The target is purine nucleoside phosphorylase from Pseudomonas.

Target sequence: MACTIMTADCLPALFCRRDGTRVAAAHAGWRGLAAGVLEATADSLQSAPEDIMVWLGPAIGQPSFEVGPEVREAFTASHPQTAAAFVASSNPDRFMADIYALARLRLAAQGISAVYGGGLDTFTDPRFFSYRRATRTGRFASLIWIEHA

Starting minibinder: MRTYIRIRVLALRDDDDDDDDDVVRIPQEVRFIIDDGGPPEFRPYPYSPDDTRKTLREVLEEIEEELEER

The two are predicted to dock like this:
């Protein structure tokens, strides 16, 4: 049975146990990330962190993801290393956030290092959308399943 | 018998066009080969904006049929 996540602006994260017995999926905007949705999803696998693998699907990239200082504080207050996921915006008191780096840093804090994917920007990348349209109306389905062959 | 973890990403066209049940494949399919203990294989799919008129439901049904054939 396939686990499916529907996203427009949020990060899809697909999880499995290294022994191939379980899969899980989470979608995470910045609020869900800061609240620990990835950690909760990893916990649902009932596996040691070294036996978890995670794939990060297409999401808004750092060049397009401007946020306020409250978003940065939501992460750095409990996870200071997440400061590295933010750079100054050209707009005063704003930051450009790397949602993939936020996910990787939170997962690393749980001992999960087998994290793959990222490096895309669905807002600007024509491979995901028509050149005329921003990501406002498009959605993605990310699917993960176990196959025996 | 080998165990794989398969990942697929689908772009879904905008719902405010009534003809929009189209699925456009995203340029990645990922496969983890569990039995070998090795790193994952990443297989890019070609992006195609002129893609098929399949719905998400139809794609899920195809995946389930492939699993039943095994």
């Amino acid at each position: 049975m396939a686990c499916t996540i529907m996203t427009a602006d949020c990060l899809p994260a697909l999880f499995c146990r290294r022994d191939g017995t379980r899969v899980a999926a989470a979608h995470a905007g910045w609020r869900g990330l800061a609240a620990g949705v990835l950690e909760a999803t990893a916990d649902s696998l009932q596996s040691a962190p070294e036996d978890i693998m995670v794939w990060l699907g297409p999401a808004i990239g750092q060049p397009s993801f401007e946020v306020g200082p409250e978003v940065r504080e939501a992460f750095t207050a409990s996870h200071p290393q997440t400061a590295a996921a933010f750079v100054a915006s050209s707009n005063p008191d704003r930051f450009m956030a790397d949602i993939y780096a936020l996910a990787r840093l939170r997962l690393a804090a749980q001992g999960i290092s087998a994290v793959y994917g990222g490096g895309l920007d669905t807002f600007t990348d024509p491979r995901f959308f028509s050149y005329r349209r921003a990501t406002r109306t498009g959605r993605f389905a990310s699917l993960i399943w176990i196959e025996h062959a | 018998m080998r165990t794989y973890i398969r990942i697929r990403v689908l772009a879904l066209r905008d719902d405010d066009d009534d003809d929009d049940d189209d699925v456009v494949r995203i340029p990645q399919e990922v496969r983890f080969i569990i039995d070998d203990g090795g790193p994952p294989e990443f297989r890019p799919y070609p992006y195609s904006p002129d893609d098929t008129r399949k719905t998400l439901r139809e794609v899920l049904e195809e995946i389930e049929e492939e699993l039943e054939e095994r």

The structures and effects described here come from a computational model, so they are plausible predictions that no experiment has checked.

## Variant 1

Q: What happens when the starting binder takes Ile26 to Tyr, Phe42 to Tyr and Glu69 to Ala?

A: Predicted affinity is higher, and this variant becomes the parent for further mutations. Phe42, on the binder's third strand, lies against target Trp55 and Tyr116. Tyrosine keeps the ring against Trp55 and adds a hydrogen bond to it. Loop residue Ile26 has no lasting contact, whereas Tyr26 reaches target Leu120 and Arg127. Position 69 stays off the interface, so either tyrosine is a likelier source of the gain.

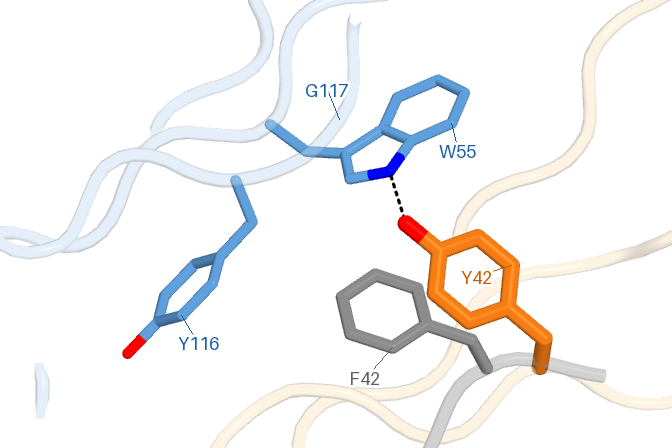
Phe42 to Tyr beside target Trp55 and Tyr116, with the old side chain in gray, the new one in orange and target residues in blue. Here and below, any dashes link polar atoms that lie close in one sampled model; some don't hold up in repeat predictions, and the text doesn't count them.

## Variant 2

Q: How does the binder fare with Ala11 to Val and Tyr47 to Trp?

A: It is predicted to bind better, and both mutations are kept. On the first strand, Ala11 touches only target Phe140, while the larger valine also reaches Phe128. In a binder loop, Trp47 meets target Pro58, Arg127 and Phe128, where the parent's tyrosine has no stable contact. Both changes plausibly help by covering more hydrophobic surface around Phe128.

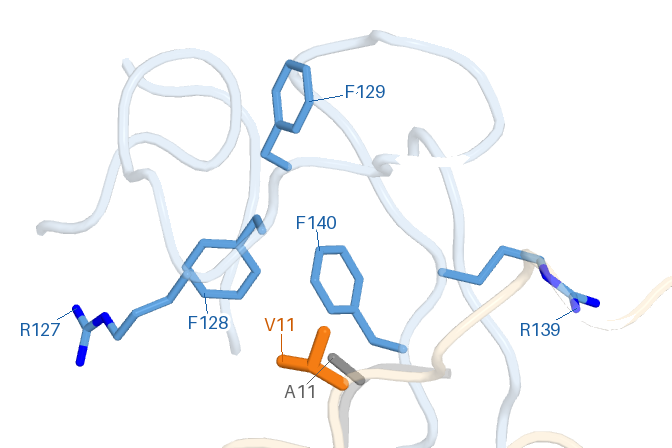
Ala11 to Val, with target Phe128 and Phe140.

## Variant 3

Q: What do Ile63 to Val and Glu66 to Ala do in the binder's helix?

A: They lower predicted affinity, so the parent stays. Either residue at 63 rests on target Trp145. Ala66 removes a negative charge close to target Glu147, which should be welcome, but it hardly reaches that residue. Meanwhile binder Arg70 loses its salt bridge to Glu147 and its hydrogen bond to the backbone of target His148, which may outweigh the relief.

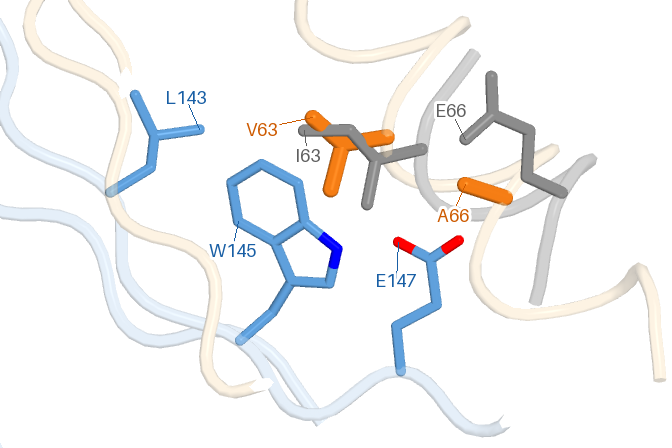
Ile63 to Val and Glu66 to Ala, near target Trp145 and Glu147.

## Variant 4

Q: And if Glu66 to Ala comes with Arg31 to Ala and Leu67 to Ala?

A: This combination is predicted to bind better and becomes the parent. Ala66 now sits against target Glu147, again without the charge repulsion. Leu67 rests on target Trp145, which Ala67 only grazes, and position 31 on the second strand makes no lasting contact either way. A smaller residue at 67 may let the helix settle differently. Evidently the outcome of Glu66 to Ala depends on what accompanies it.

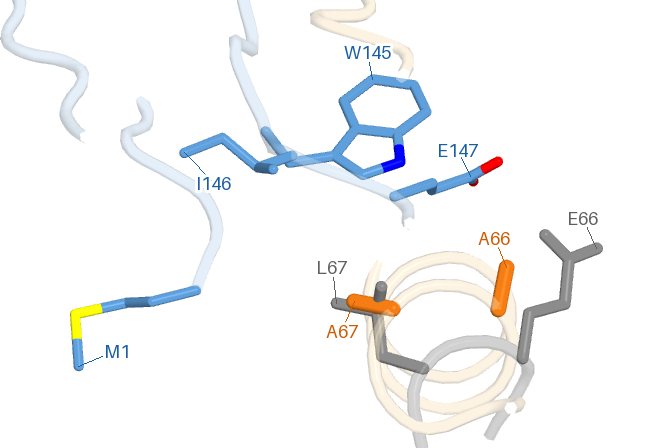
Leu67 to Ala and Glu66 to Ala, near target Trp145, Ile146 and Glu147.

## Variant 5

Q: What comes of pairing Leu56 to Phe with Ile63 to Val?

A: Predicted affinity rises, and both helix mutations carry forward. The parent's Leu56 only brushes target Met6 and Ala141, but the larger phenylalanine packs against Ala141. Val63 keeps the contact with target Trp145, and binder Ala67 now settles onto that ring too. A larger side chain at one end of this stretch and a smaller one further along may seat the helix more snugly.

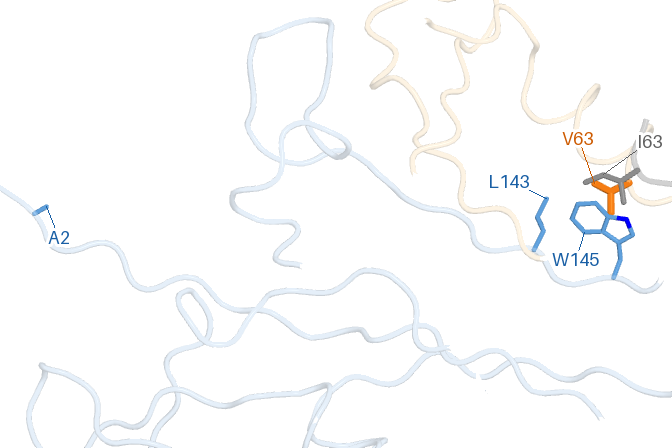
Ile63 to Val, beside target Leu143 and Trp145.

## Variant 6

Q: What if two positions revert, with Tyr42 to Phe and Val63 to Ile?

A: The variant is predicted to bind worse and is set aside. Phe42 still lies against target Trp55 and Tyr116, but without the hydroxyl it loses the hydrogen bond to Trp55. Ile63 adds target Leu143 to its contact with Trp145, while binder Thr3 and Tyr4 loosen from the target's C-terminus. Together with variant 1, this suggests that the hydroxyl is useful, although neither comparison isolates it.

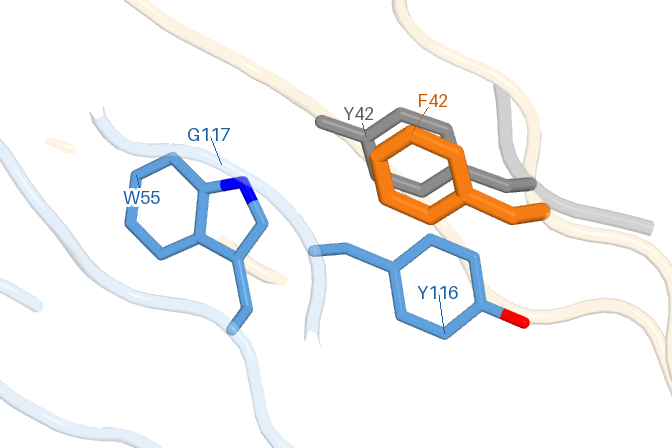
Tyr42 to Phe, with target Trp55 and Tyr116.

## Variant 7

Q: What is the effect of Arg6 to Tyr and Val63 to Arg?

A: Predicted affinity is much lower, and neither is kept. In the parent, Arg6 on the first strand pairs its backbone with target Trp145, lies along that residue's ring and forms a salt bridge with target Glu147. Tyrosine cannot supply that charge, and Arg63 puts a long, charged side chain where valine meets Trp145. Either could be disruptive, but the model cannot place this binder reliably, so its contacts are unknown.

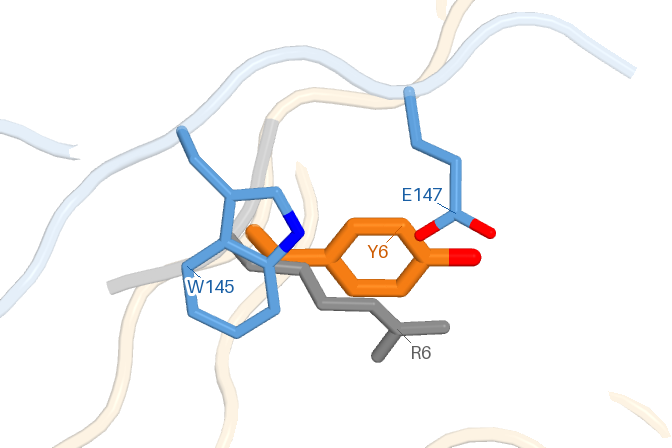
Arg6 to Tyr, with target Trp145 and Glu147.

## Variant 8

Q: Do Asp19 to Pro, Pro44 to Glu and Arg53 to Gly make a difference?

A: Yes, the variant is predicted to bind better, and it becomes the parent. None of these positions, two in loops and 44 on the third strand, holds a contact before or after. Elsewhere, binder Asp17 gains a salt bridge with target Arg139, Arg13 meets target Tyr131, and Gln28 meets target Phe128. Proline may restrain the aspartate-rich loop in a useful shape, but the contacts cannot say which mutation is responsible.

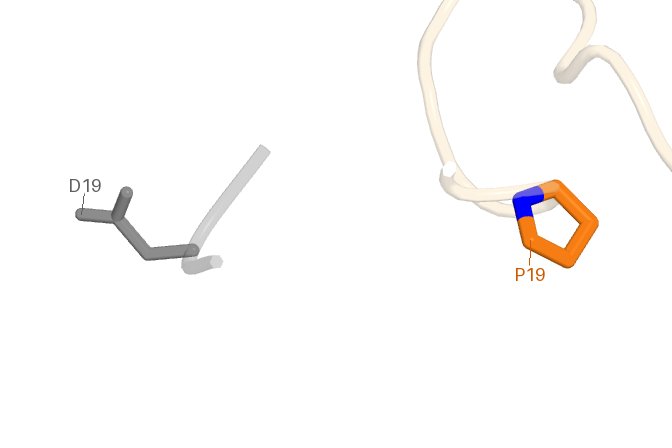
Asp19 to Pro, with the old binder laid onto the new pose and no target residue close enough to draw.

## Variant 9

Q: How do Val11 to Glu, Asp22 to Thr and Pro27 to Ser change things?

A: Predicted affinity falls, so the parent is retained. Glu11 still touches target Phe128 and Phe140, but a carboxylate is a poor partner for these hydrophobic rings. Loop residue Pro27 lies against target Arg127 and Phe128 and hydrogen-bonds to Arg127 through its backbone; serine keeps none of this. Thr22 merely grazes target Arg139, and binder Asp17 loses its salt bridge there.

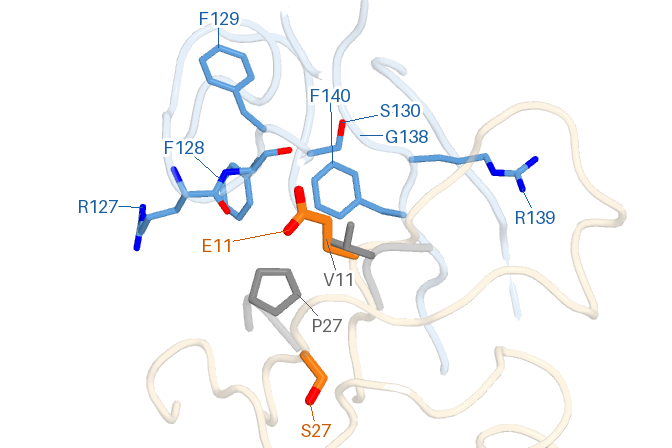
Val11 to Glu and Pro27 to Ser, near target Arg127, Phe128 and Phe140.

## Variant 10

Q: What follows from Ile7 to Asn, Asp15 to Trp and Ala66 to His?

A: The binder is predicted to bind much worse, and the mutations are dropped. Ile7 on the first strand sits among target Leu14, Trp55 and Ile144. Asparagine has the same neighbors, but burying its polar amide there is probably costly. Trp15 reaches target Arg136, Thr137 and Gly138, yet loses Asp15's backbone hydrogen bond to target Arg139, and binder Asp17's salt bridge goes too. His66, like alanine, touches target Glu147.

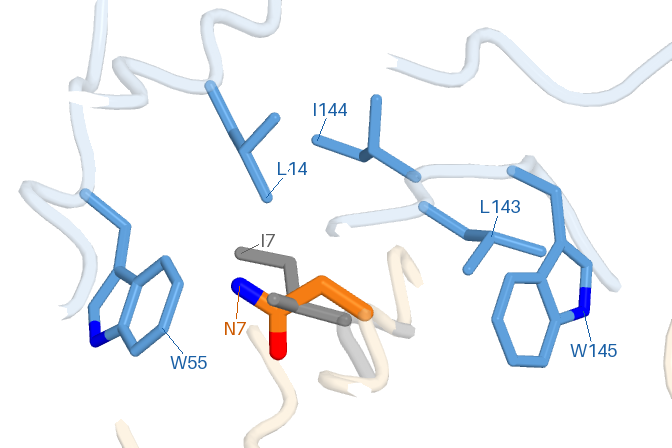
Ile7 to Asn, among target Leu14, Trp55 and Ile144.

## Variant 11

Q: What about Asp15 to Ser, Asp16 to Arg and Ala67 to Glu?

A: Predicted affinity drops sharply, leaving the parent in place. Glu67 keeps alanine's contacts and adds hydrogen bonds to the backbone of target Met1 and Ala2. In the binder's loop, however, Ser15 loses the backbone hydrogen bond to target Arg139, Arg16 finds no partner, and Asp17's salt bridge disappears. A less acidic loop may be a poorer match for this arginine-bearing part of the target.

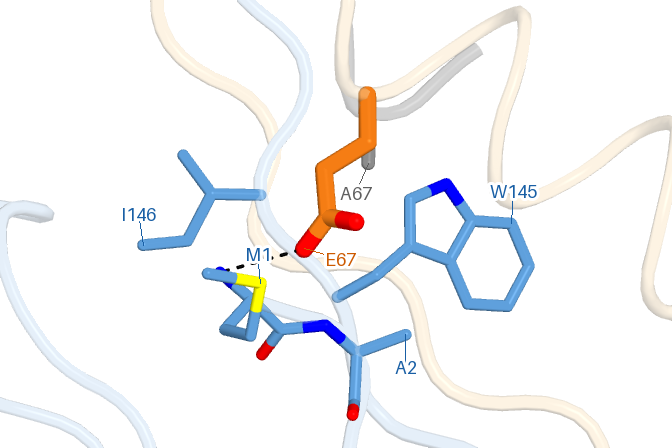
Ala67 to Glu, with target Met1, Ala2 and Trp145.

## Variant 12

Q: How does the design respond to Arg6 to Glu, Gln28 to Ser and Phe32 to Val?

A: It is predicted to bind far worse and is discarded. Glu6 keeps the backbone pairing with target Trp145 but turns the salt bridge with target Glu147 into a meeting of like charges. Ser28 gives up the loop's contacts at that position with target Trp55, Leu120 and Phe128. On the second strand, Val32 keeps target Met53 but falls short of Cys16 and Tyr116. Each change could contribute.

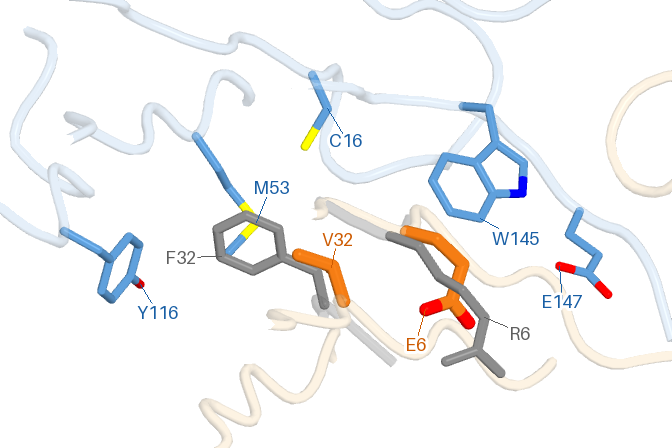
Arg6 to Glu and Phe32 to Val, with target Cys16, Met53, Tyr116, Trp145 and Glu147.

## Variant 13

Q: What happens with the loop mutations Arg13 to Asp, Asp14 to Gly and Asp51 to Ser?

A: Predicted affinity is lower, and the parent stands. Arg13 leans on target Tyr131, whereas Asp13 hydrogen-bonds to its backbone and to target Ser130. Gly14 only skims the surface, and position 51 stays clear of it. Binder Asp15 and Asp22 gain salt bridges to target Arg132 and Arg139 respectively, while Asp17 loses its own. The contacts do not readily explain the decline, though glycine may make the loop harder to order.

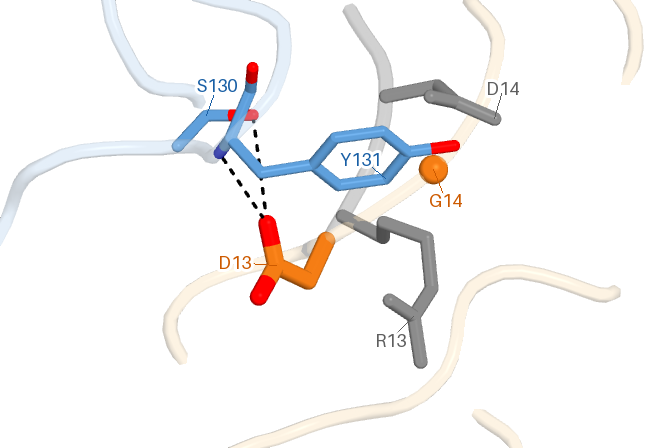
Arg13 to Asp and Asp14 to Gly, beside target Ser130 and Tyr131.

## Variant 14

Q: Where do Ile5 to Lys and Pro40 to Arg lead?

A: They lead to much lower predicted affinity and are not adopted. Ile5 nestles against target Cys16, Gly20 and Ile144, while lysine makes only glancing contacts, mostly with polar residues. Loop residue Pro40 rests on target Arg18 and Met53, and Arg40 brings a like charge up to Arg18. The binder shifts and its first strand slips register, so that Arg6 pairs with target Glu147 and Arg8 with Trp145. Avoiding a buried lysine could drive that slip.

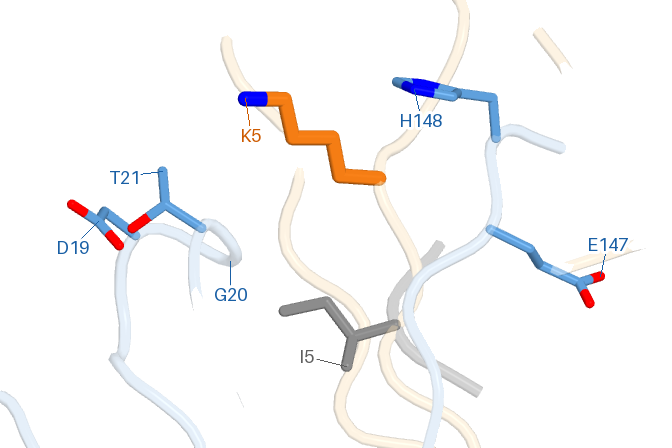
Ile5 to Lys near target Asp19, Gly20 and Glu147, with the old binder laid onto the new pose.

## Variant 15

Q: What do Arg2 to Gln and Asp17 to Glu do?

A: The variant is predicted to bind much worse, so the parent remains. Gln2 keeps the first strand's backbone pairing with target Ala149 but loses arginine's packing against it. Glu17 has the same charge as aspartate, yet forms no salt bridge with target Arg139. The extra length may misplace the carboxylate, although these local changes hardly explain so large a drop.

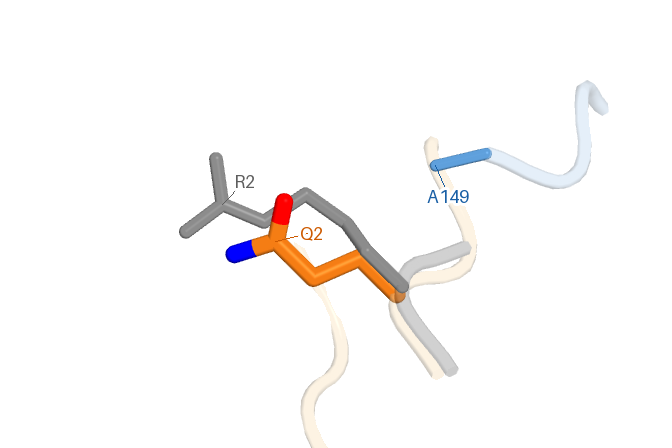
Arg2 to Gln, next to target Ala149.

## Variant 16

Q: What is the result of Met1 to His, Asp14 to Val and Ala66 to Lys?

A: Predicted affinity is far lower, and all three are left behind. His1 and Val14 lose only faint contacts, with the target's C-terminus and Arg139 respectively. Lys66 touches target Glu147 but forms no salt bridge, despite the opposite charge. Binder Thr3, Leu10 and Arg25 lose some packing, yet the contacts offer no clear cause.

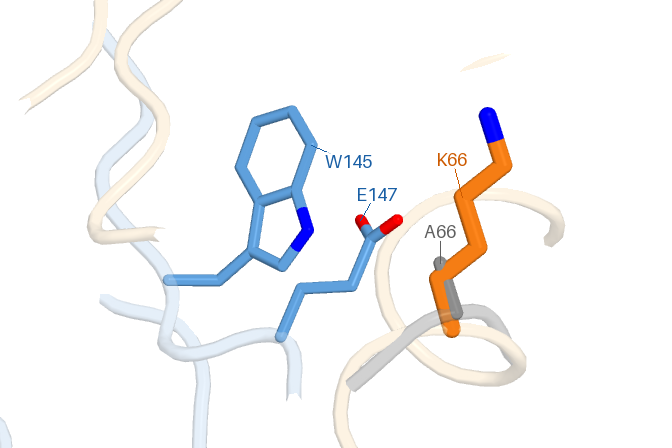
Ala66 to Lys, near target Trp145 and Glu147.

## Variant 17

Q: How do Ile5 to Thr and Ala67 to Gln work out?

A: This pair is predicted to bind much worse and is not carried forward. Thr5 still touches target Cys16 and Ile144 but no longer Gly20, and it brings a hydroxyl into a largely hydrophobic spot. Gln67 keeps alanine's contacts with target Met1 and Trp145. Binder Asp17 also loses its salt bridge. As in variant 14, a more polar residue at 5 is a reasonable suspect.

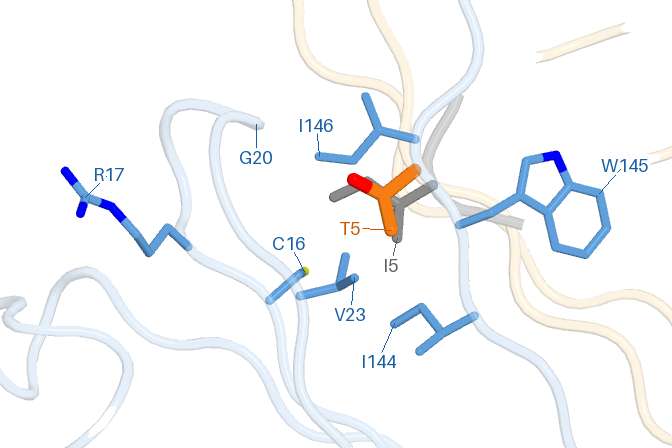
Ile5 to Thr, with target Cys16, Gly20 and Ile144.

## Variant 18

Q: What if the binder's strands take Val9 to Leu, Val30 to His and Tyr42 to Leu?

A: Predicted affinity falls steeply, and the parent is unchanged. All three original residues touch target Trp55. Leu9 keeps only target Pro58, and Leu42 keeps only target Tyr116, losing both packing and the hydrogen bond at Trp55. His30 stays on that ring but is more polar than valine. Dismantling this cluster probably accounts for much of the loss.

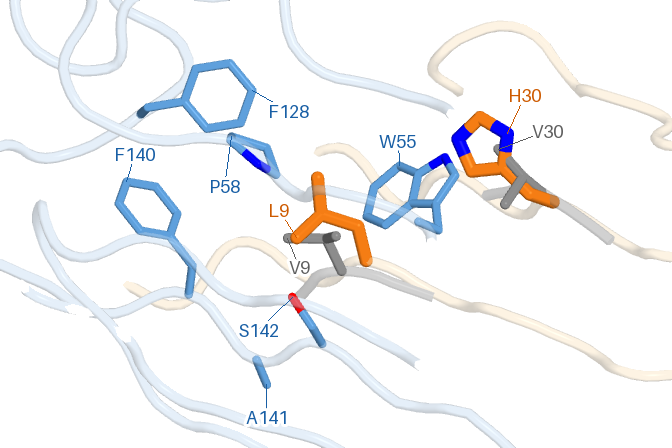
Val9 to Leu and Val30 to His, around target Trp55 and Pro58.

## Variant 19

Q: How does the binder do with Arg8 to Val, Arg25 to Gln and Phe56 to Arg?

A: It is predicted to bind far worse, and the parent is kept. Val8 preserves the backbone pairing with target Leu143 and the contact with Trp145, even adding packing on Leu143. The clearer losses lie elsewhere. Gln25 lacks Arg25's hydrogen bonds to the backbone of target Arg127 and Phe129, and Arg56 abandons the hydrophobic contact that Phe56 makes with target Met6 and Ala141.

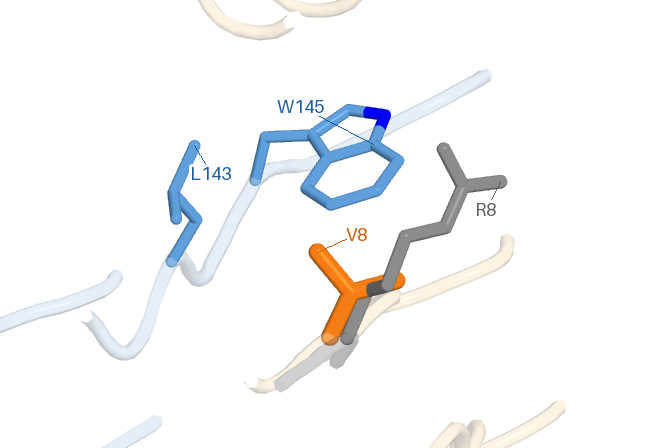
Arg8 to Val, beside target Leu143 and Trp145.

## What this target wants

The best design is variant 8, which carries the mutations from variants 1, 2, 4 and 5 along with its own. It has a confidently modelled interface and is predicted to bind far better than the starting binder.

Final sequence: MRTYIRIRVLVLRDDDDDPDDDVVRYPQEVAFIIDDGGPPEYREYPWSPDDTGKTFREVLEEVEEAAEAR

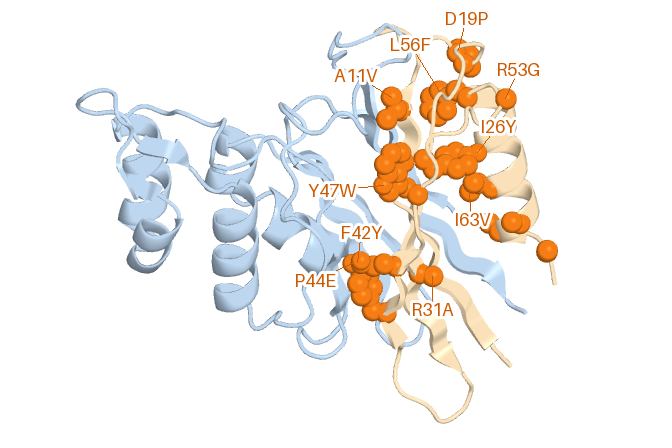
The whole final complex, with the target in pale blue, the binder in pale orange and side chains that differ from the start as orange spheres.

Every variant combines mutations, so preferences at single positions are inferences. The predictions favor a binder whose first strand, residues 2 to 12, pairs backbone to backbone with the target from Ala149 back to Arg139. That strand does best with hydrophobic side chains at Ile5, Ile7, Val9 and Val11, and a positive Arg6 facing target Glu147.

Around target Trp55, the model prefers binder Val9, Val30, Gln28 and a hydrogen-bonding aromatic, Tyr42, with a large Phe32 covering target Cys16 and Met53. On the helix it favors an aromatic Phe56 against target Met6 and Ala141, and small, uncharged residues at 63, 66 and 67 by target Trp145 and Glu147. In the loops, it favors Asp17 reaching target Arg139, with Arg25, Pro27 and Trp47 gathered at target Arg127.

The predictions argue against polar or charged residues at the hydrophobic positions, like charges facing target Glu147 or Arg18, and side chains that give up contact with target Trp55. Extra hydrogen bonds or salt bridges alone do not ensure higher predicted affinity.